Nanobody side chains against Streptomyces LysW

A binder for this site on LysW, a lysine biosynthesis protein from Streptomyces, has to deal with acidic side chains scattered among prolines, aromatic rings and small nonpolar groups. Covering a carboxylate strips away its water, which is costly unless a positive charge or hydrogen bond donor takes the water's place, while the nonpolar surface next door calls for a close fit. All structures and binding effects described here are computed, and none has been measured.

The target sequence is: MDKVACAHCGQDWVRCYERKDTGRKFFLCPECESVWDLEDDLQEDTDMYLSEYLLTGDPAKDWEIITPCG

The starting nanobody is: EVQLVESGGGLVKPGGSLRLSCAASGFTSSHAPMAWFRQAPGKEREFVSAIYIRGTAFYADSVKGRFTISRDNAKNSLYLQMNSLRAEDTAVYYCARRVATEDGGVVYPYDYWGQGTLVTVSS

Backbone model:
């Protein structure tokens, strides 16, 4: 499996997560919390952060509603 | 050894302003989001505000328009400018750095919380 370095911060690998509320998969850097959708080019920068993607209204709860892909 | 040290709390009248600071040290990276939480006596801890590395900020509804979060990435410092303070803002304010976890959305780390700084809003 090829690892992809985070194009936003360079400090971690981009990893697959799934939203519990919709089941939709997405990619996330756990360090800076930048997000890519499934169709995005992971080698390009993103301007999306996890809280913007999830729209929970409470960034403290974002990690409660996502889970790593199986 | 990681540390988060809050300062700037105090006694202030309603309608007044305070600026809180948080100095972070011992971290190997400064790219994680940083946040302020608060806890009033007898209440659960409450989210106040968070800020991402490039400056995108989020606020609890109760503080929107009155509080402004900022960070200085070169100094590993976090700030909270609090304006138009109300009695309901009285609490111990904590600086926190979020740590991502692969463990089903459980956020570990009270290891990255400071000791807090007390803000009292009272006539």
């Amino acid at each position: 499996m090829d690892k992809v370095a985070c194009a936003h911060c360079g400090q971690d690998w981009v990893r697959c997560y799934e939203r519990k509320d919709t089941g939709r998969k997405f990619f996330l850097c756990p360090e800076c919390e930048s997000v890519w959708d499934l169709e995005d080019d992971l080698q390009e920068d993103t301007d999306m952060y996890l809280s913007e993607y999830l729209l929970t209204g409470d960034p403290a709860k974002d990690w409660e509603i996502i889970t790593p892909c199986g | 050894e990681v540390q988060l040290v809050e300062s700037g709390g105090g006694l202030v009248k309603p309608g007044g302003s305070l600026r809180l600071s948080c100095a972070a040290s011992g971290f190997t990276s400064s790219h994680a989001p940083m946040a302020w939480f608060r806890q009033a006596p007898g209440k659960e801890r409450e989210f106040v505000s968070a800020i991402y590395i490039r400056g995108t900020a989020f606020y609890a509804d109760s503080v929107k328009g009155r509080f402004t979060i900022s960070r200085d990435n070169a100094k590993n410092s976090l700030y909270l400018q609090m304006n138009s303070l109300r009695a309901e803002d009285t609490a111990v304010y904590y600086c926190a750095r979020r740590v991502a976890t692969e463990d089903g959305g459980v956020v570990y780390p009270y290891d990255y919380w400071g000791q807090g700084t007390l803000v009292t809003v009272s006539s």

Numbering runs sequentially along each chain and follows no antibody scheme. Target residues are always identified as such, and all others belong to the binder, whose variable loops are CDR1, CDR2 and CDR3. Each mutant is made from the best design so far and compared with it.

The first mutant combines Y52K and F58M in CDR2 with R98S in CDR3. In the starting design, Y52 hydrogen bonds to target E33 and S51 and lies against target Y49, F58 covers target S51, E52 and P59, and R98 forms a salt bridge with target E33. Predicted affinity decreases. The mutant cannot be placed reliably on the target, so its contacts are unknown. Giving up aromatic surface and a charge pair is a plausible cause, but the cost cannot be assigned to any one change.

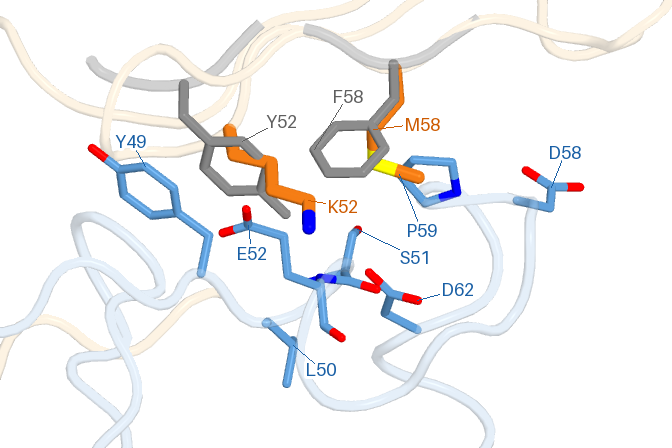
Y52K and F58M are laid onto the starting pose near target Y49, S51, E52 and P59, with old side chains gray, new ones orange and target residues blue. In every panel, a dashed line is a polar contact in that particular model; the discussion ignores those that don't recur across predictions.

Y52W, R98I and A100E are tried together. Y52 and R98 both engage target E33, while A100 in CDR3 only grazes target P30. The result is a predicted loss, with no dependable model of the complex. Isoleucine cannot replace the salt bridge, and the glutamate adds negative charge near an acidic surface, so poorer charge matching may contribute, as may the bulk of the tryptophan.

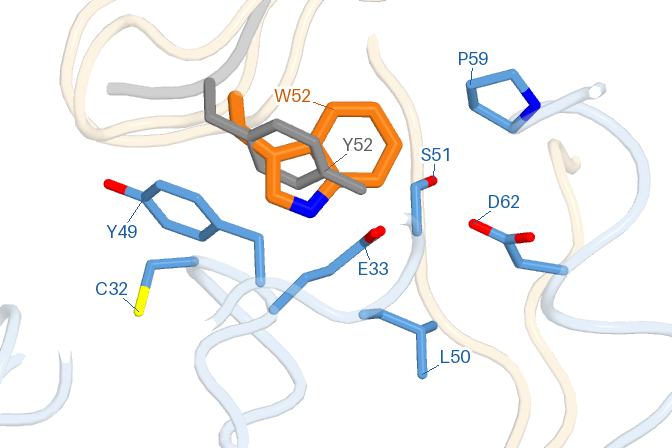
Y52W is overlaid on the starting pose beside target E33, Y49 and S51.

Another mutant carries H31D, R54Q and F58I. H31 in CDR1 rests against target C9, Q11 and E31. R54 in CDR2 pairs with target D45 and contacts target H8 and Y49, and F58 lies over target S51, E52 and P59. Predicted affinity falls, so the starting design remains the best so far. The binding arrangement is too uncertain to read, though a more negative binder with a smaller side chain at 58 may suit this surface less well.

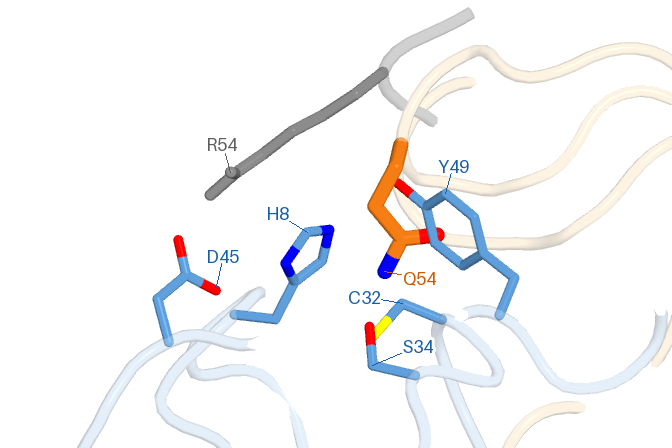
R54Q is superimposed on the starting pose among target H8, D45 and Y49.

I53F alters a CDR2 residue that makes only glancing contact with target H8, C32 and Y49. It brings a predicted gain and is carried forward. The phenylalanine itself still only brushes target H8 and Y49. Around it, S29 gains contact with target Q11 and T56 with target E52, while H31 leaves target Q11 and hydrogen bonds are lost from the A32 backbone to target E31 and from R54 to the backbone of target H8. The ring may shift how the loops sit, but these contacts do not clearly explain the gain.

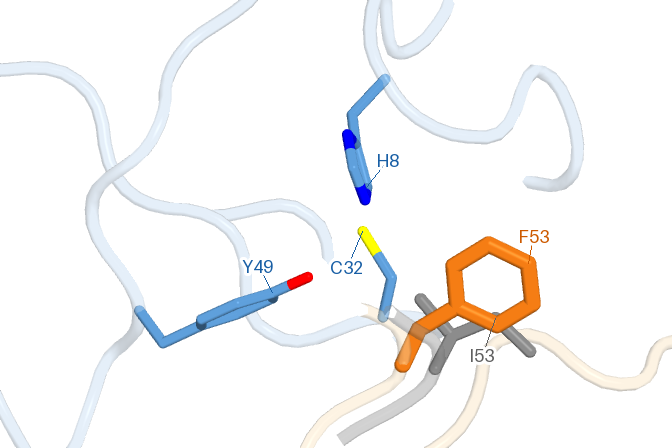
I53F is shown with target H8, C32 and Y49.

R54A shortens the neighboring side chain. In the best design so far, R54 forms a salt bridge with target D45, lies against target H8 and Y49, and hydrogen bonds to target H8, T46 and Y49. The change gives a predicted loss. Alanine scarcely reaches target H8 and Y49, and among several shifts elsewhere, Y52 loses its hydrogen bond to target E33. The missing salt bridge is a tempting explanation, but the hydrogen bond from the backbone of residue 54 to target Y49 also disappears, and this mutant cannot separate the two.

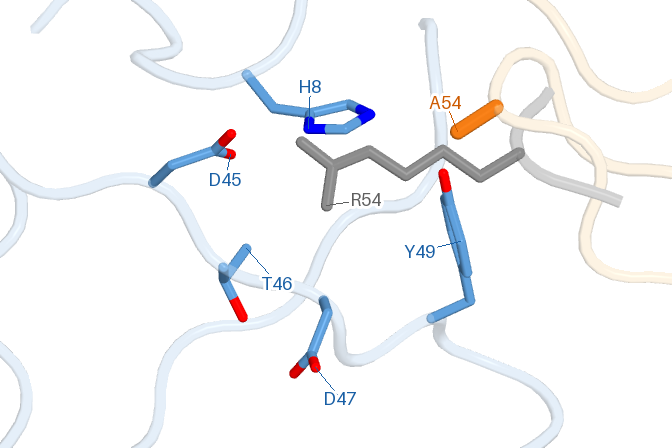
R54A appears beside target H8, D45, T46 and Y49.

S29H, R54H and V107Q put a change in each loop. S29 touches target Q11 and hydrogen bonds to target E31, R54 makes the contacts just described, and V107 sits against target R15 and P30. Predicted affinity decreases, and no trustworthy placement emerges. Crowding at 29, altered geometry at 54 or a polar amide in place of nonpolar packing at 107 could each be responsible.

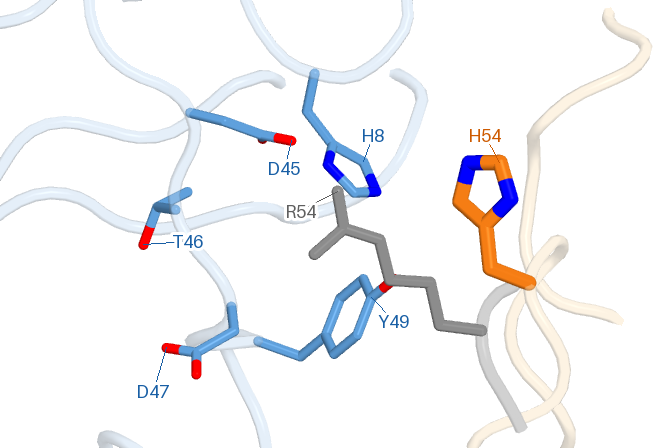
R54H is drawn with target H8, D45, T46 and Y49.

D111Y replaces a CDR3 aspartate that has no persistent contact with the target. The predicted gain is large, and this mutant becomes the best design so far. The tyrosine settles against target A60. R54 also picks up target D47, while Y52 loses its contacts with target E33 and R98 its packing against target W63. The change probably helps both by covering a small nonpolar patch and by removing a negative charge from a binder that faces an acidic target.

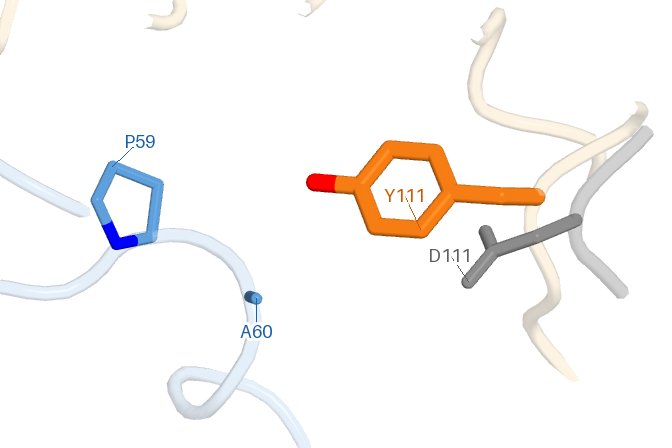
D111Y is shown next to target P59 and A60.

The next mutant combines H31Y, P109G and Y111W. Beforehand, H31 contacts target C9, P109 in CDR3 contacts target W63, and Y111 contacts target A60. Predicted affinity increases, and all three changes are kept. Y31 spans target C9 and Q11, W111 stays on target A60, and G109 hardly meets target W63. R98 now lies along target E33 and W63, and V106 reaches target P68. In exchange, E102 loses its salt bridge to target R15, V107 leaves target W63 and R54 leaves target D47. Larger rings may cover more surface, and glycine may let CDR3 resettle, but the credit belongs to the set.

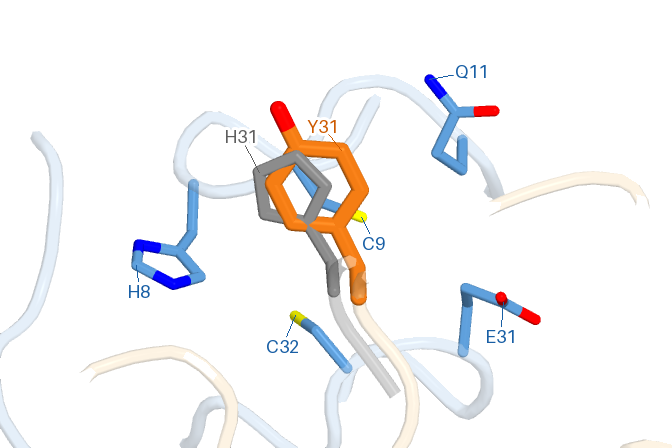
H31Y is shown with target C9, Q11 and E31.

P33K, R98Q and A100I come as a group. P33 in CDR1 rests on target E33, and A100 on target P30. R98 forms its salt bridge with target E33, lies against target W63 and hydrogen bonds to the backbone of target P59. A large predicted loss follows. K33 makes salt bridges with target E33 and D62, and I100 keeps the contact with target P30, but Q98 only skims target E33 and W63. The new charge pairs apparently cannot make up for the combined charge, packing and hydrogen bonding of R98, although the lysine or isoleucine may carry a cost of its own.

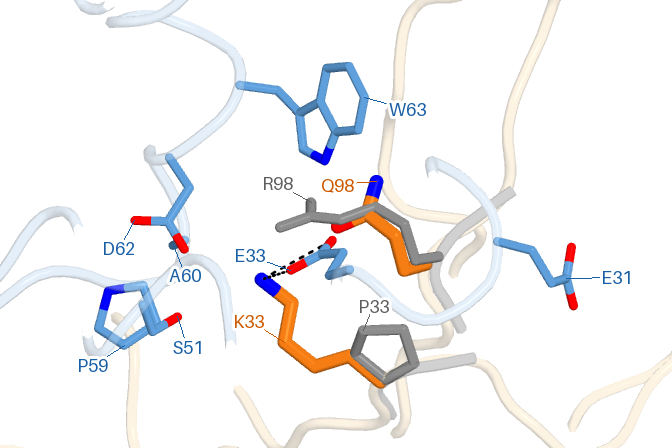
P33K and R98Q are drawn among target E33, P59, D62 and W63.

R98N, V107I and Y108N all fall within CDR3. R98 engages target E33, P59 and W63, V107 touches target R15 and P30 and hydrogen bonds through its backbone to target Y17, and Y108 lies on target P68. Predicted affinity decreases sharply. The complex is too uncertain for contacts to be assigned. Asparagine is short and neutral, so it probably replaces neither the arginine's reach and charge nor the tyrosine's ring against a proline.

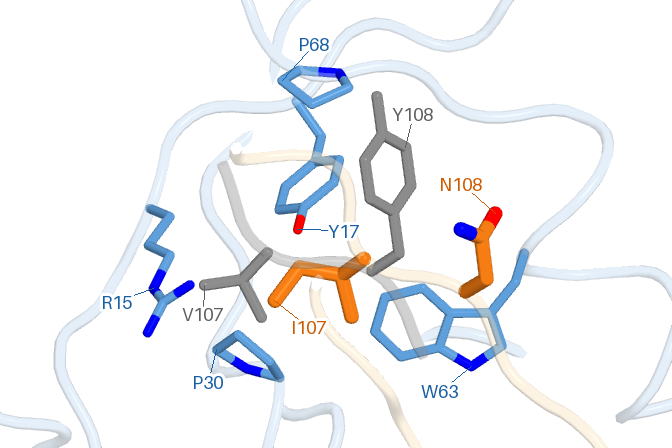
V107I and Y108N appear with target R15, Y17, P30 and P68.

V107L changes only the valine that contacts target R15, Y17 and P30. Predicted affinity is essentially unchanged, and valine stays. Leucine reproduces both the packing and the backbone hydrogen bond, which suggests that the position has room for a slightly larger aliphatic group but gains nothing from it.

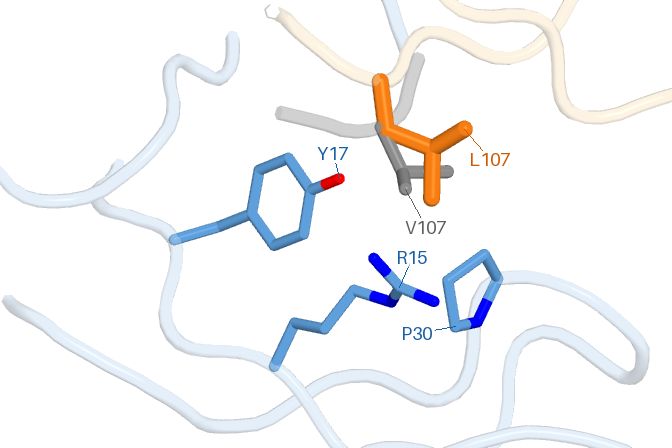
V107L is shown against target R15, Y17 and P30.

Y31T exchanges the ring that lies on target C9 and Q11 for a small hydroxyl-bearing side chain. There is no clear predicted gain or loss, so Y31 is retained. Threonine keeps those partners and adds a hydrogen bond to target E31, as does the backbone of A32. F53 gains contact with target C9, while R54 loses packing on target Y49 and T56 on target E52. The added and lost contacts may roughly cancel.

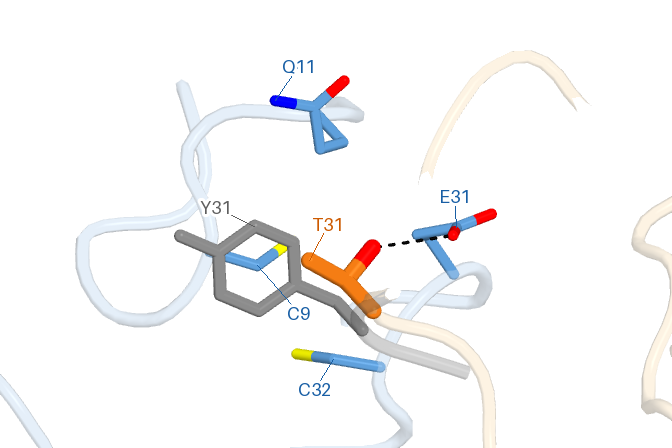
Y31T is drawn beside target C9, Q11, E31 and C32.

T28N alters a CDR1 residue that just brushes target Q11. Predicted affinity holds level, and the change is not adopted. Asparagine makes only faint contact with target Q11 and E31, as might be expected at the rim of the interface, where either polar side chain can probably remain in water.

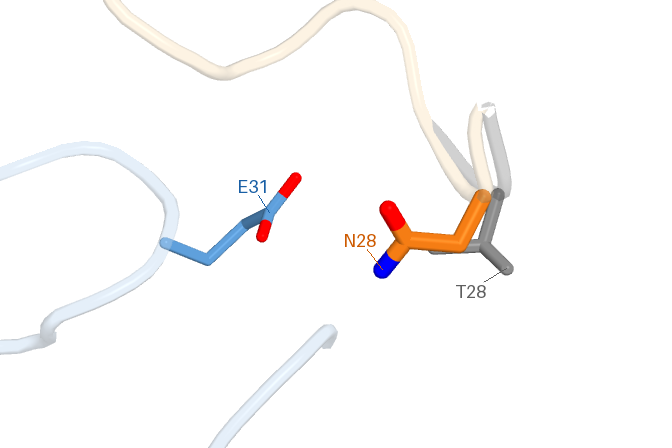
T28N is shown near target E31.

Another mutant joins Y52L, F58P and R97K. Y52 lies against target Y49 and hydrogen bonds to the side chain and backbone of target S51, F58 covers target S51, E52 and P59, and R97 in CDR3 forms a salt bridge with target E31. The outcome is a large predicted loss. L52 retains only the contact with target Y49, and neither P58 nor K97 holds a lasting contact. F47 and A50 also come away from target A60 and P59, respectively. Lysine keeps the charge without keeping the salt bridge, and proline may distort the backbone, so the damage could have several sources.

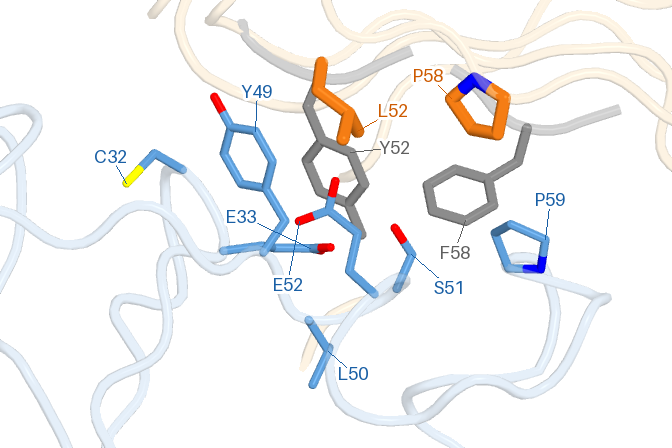
Y52L and F58P appear with target Y49, S51, E52 and P59.

A32L, Y52I and F53I are made together. A32 lightly touches target E31 and C32, Y52 engages target Y49 and S51, and F53 grazes target H8 and Y49. Predicted affinity goes down. Yet L32 now fits against target E31, C32 and E33, both isoleucines contact target Y49, and R54 gains a salt bridge with target E52. The hydrogen bonds from residue 52 to target S51 are gone, however, and leucine may shield carboxylates from water without offering them a partner. New contacts do not necessarily make a better interface.

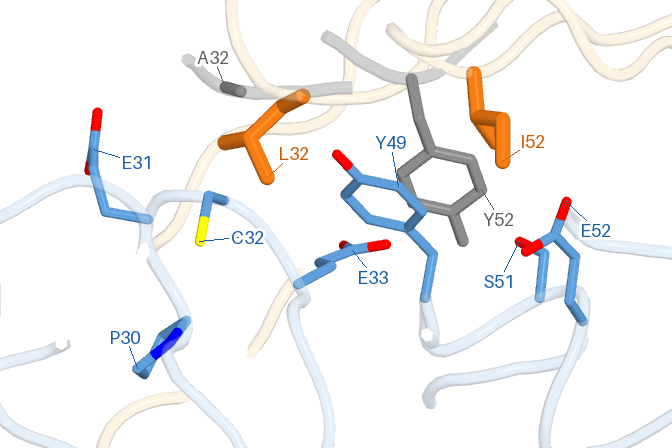
Y52I and A32L are shown among target E31, C32, E33, Y49 and S51.

F58K puts a positive charge in place of the ring over target S51, E52 and P59. This is a predicted loss. Lysine still touches target S51 and P59 but forms no salt bridge with target E52, and Y52 loses its hydrogen bond to the backbone of target S51. As a single change, it suggests that a flat nonpolar face serves better here than a charge, even beside a glutamate.

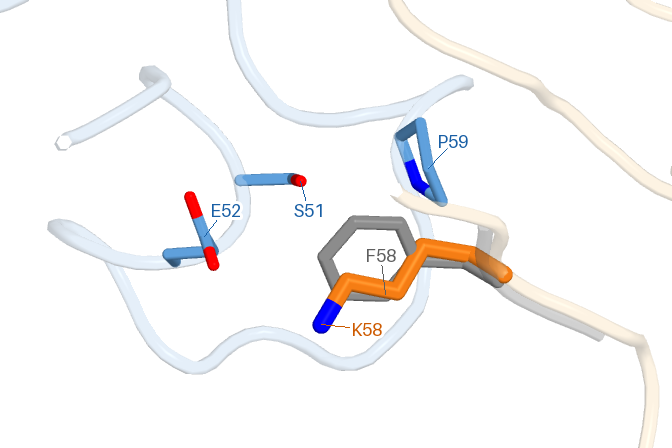
F58K is drawn with target S51, E52 and P59.

R54G removes the side chain that pairs with target D45 and lies against target H8 and Y49. Predicted affinity stays about the same, and the design keeps R54. Glycine preserves only the backbone hydrogen bond to target Y49, while Y52 regains packing against target E33. The salt bridge therefore seems dispensable in this design. The contrast with R54A may reflect that backbone bond, which glycine keeps and alanine loses, but the two mutants have different parents, so the explanation is tentative.

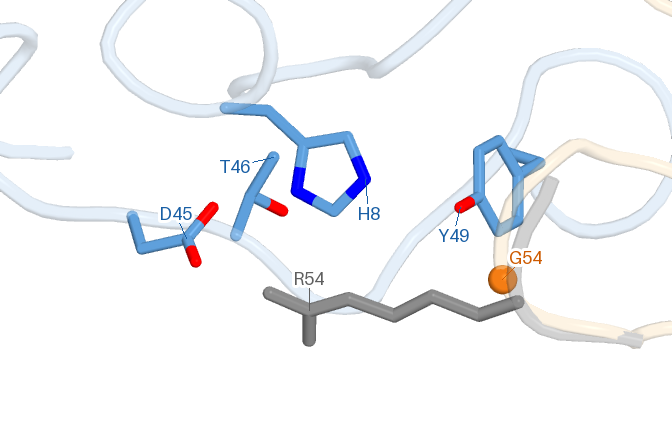
R54G is shown beside target H8, D45, T46 and Y49.

F53W enlarges a ring that has only marginal contact with target H8 and Y49. The predicted effect is neutral, and F53 remains. Tryptophan touches the same residues just as lightly, so its extra surface appears to go unused.

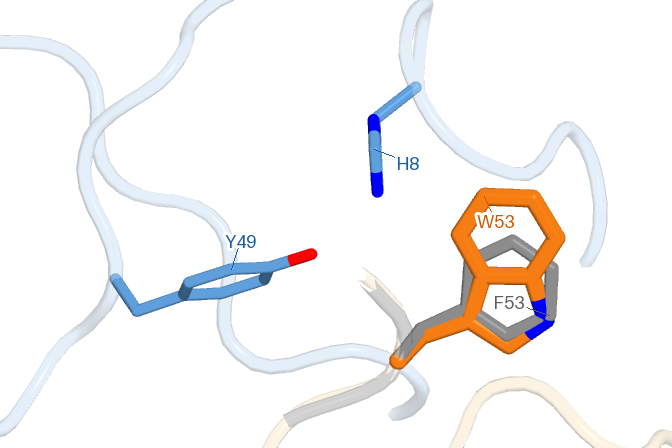
F53W appears next to target H8 and Y49.

The best design overall carries H31Y, I53F, P109G and D111W, the last by way of D111Y. It shows a large predicted gain over the start, and its interface is modelled with moderate confidence.

Its sequence is: EVQLVESGGGLVKPGGSLRLSCAASGFTSSYAPMAWFRQAPGKEREFVSAIYFRGTAFYADSVKGRFTISRDNAKNSLYLQMNSLRAEDTAVYYCARRVATEDGGVVYGYWYWGQGTLVTVSS

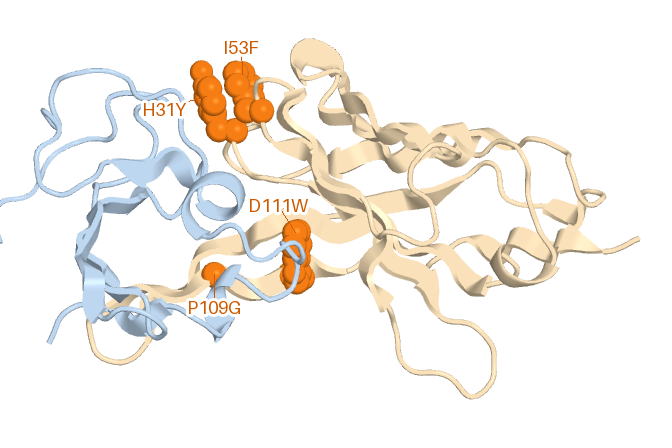
The final complex is shown with the target pale blue, the binder pale orange and the side chains that differ from the start as orange spheres.

The predictions favor a binder that combines aromatic cover with well-placed arginines. The clearest single benefit comes from an aromatic ring in place of aspartate at 111, over target A60, beside the patch where framework residues F37 and F47 also sit. In CDR2, the favored residues are phenylalanine at 58 over target S51, E52 and P59, phenylalanine or tryptophan at 53, and tyrosine at 52 to hydrogen bond with target S51. R97 and R98 pair with target E31 and E33, and R98 also lies against target W63. Every mutant that replaces Y52, R97 or R98 shows a predicted loss, although always in company with other changes.

There is more freedom at 28, at 31 (tyrosine or threonine) and at 107 (valine or leucine), while 54 accepts arginine or glycine, both of which keep its backbone bond to target Y49. The predictions argue against alanine at 54, lysine at 58, and combinations that add acidic residues or strip out the central rings and arginines. Positive charge appears to suit this acidic target only where it reaches a carboxylate without sacrificing the packing around it.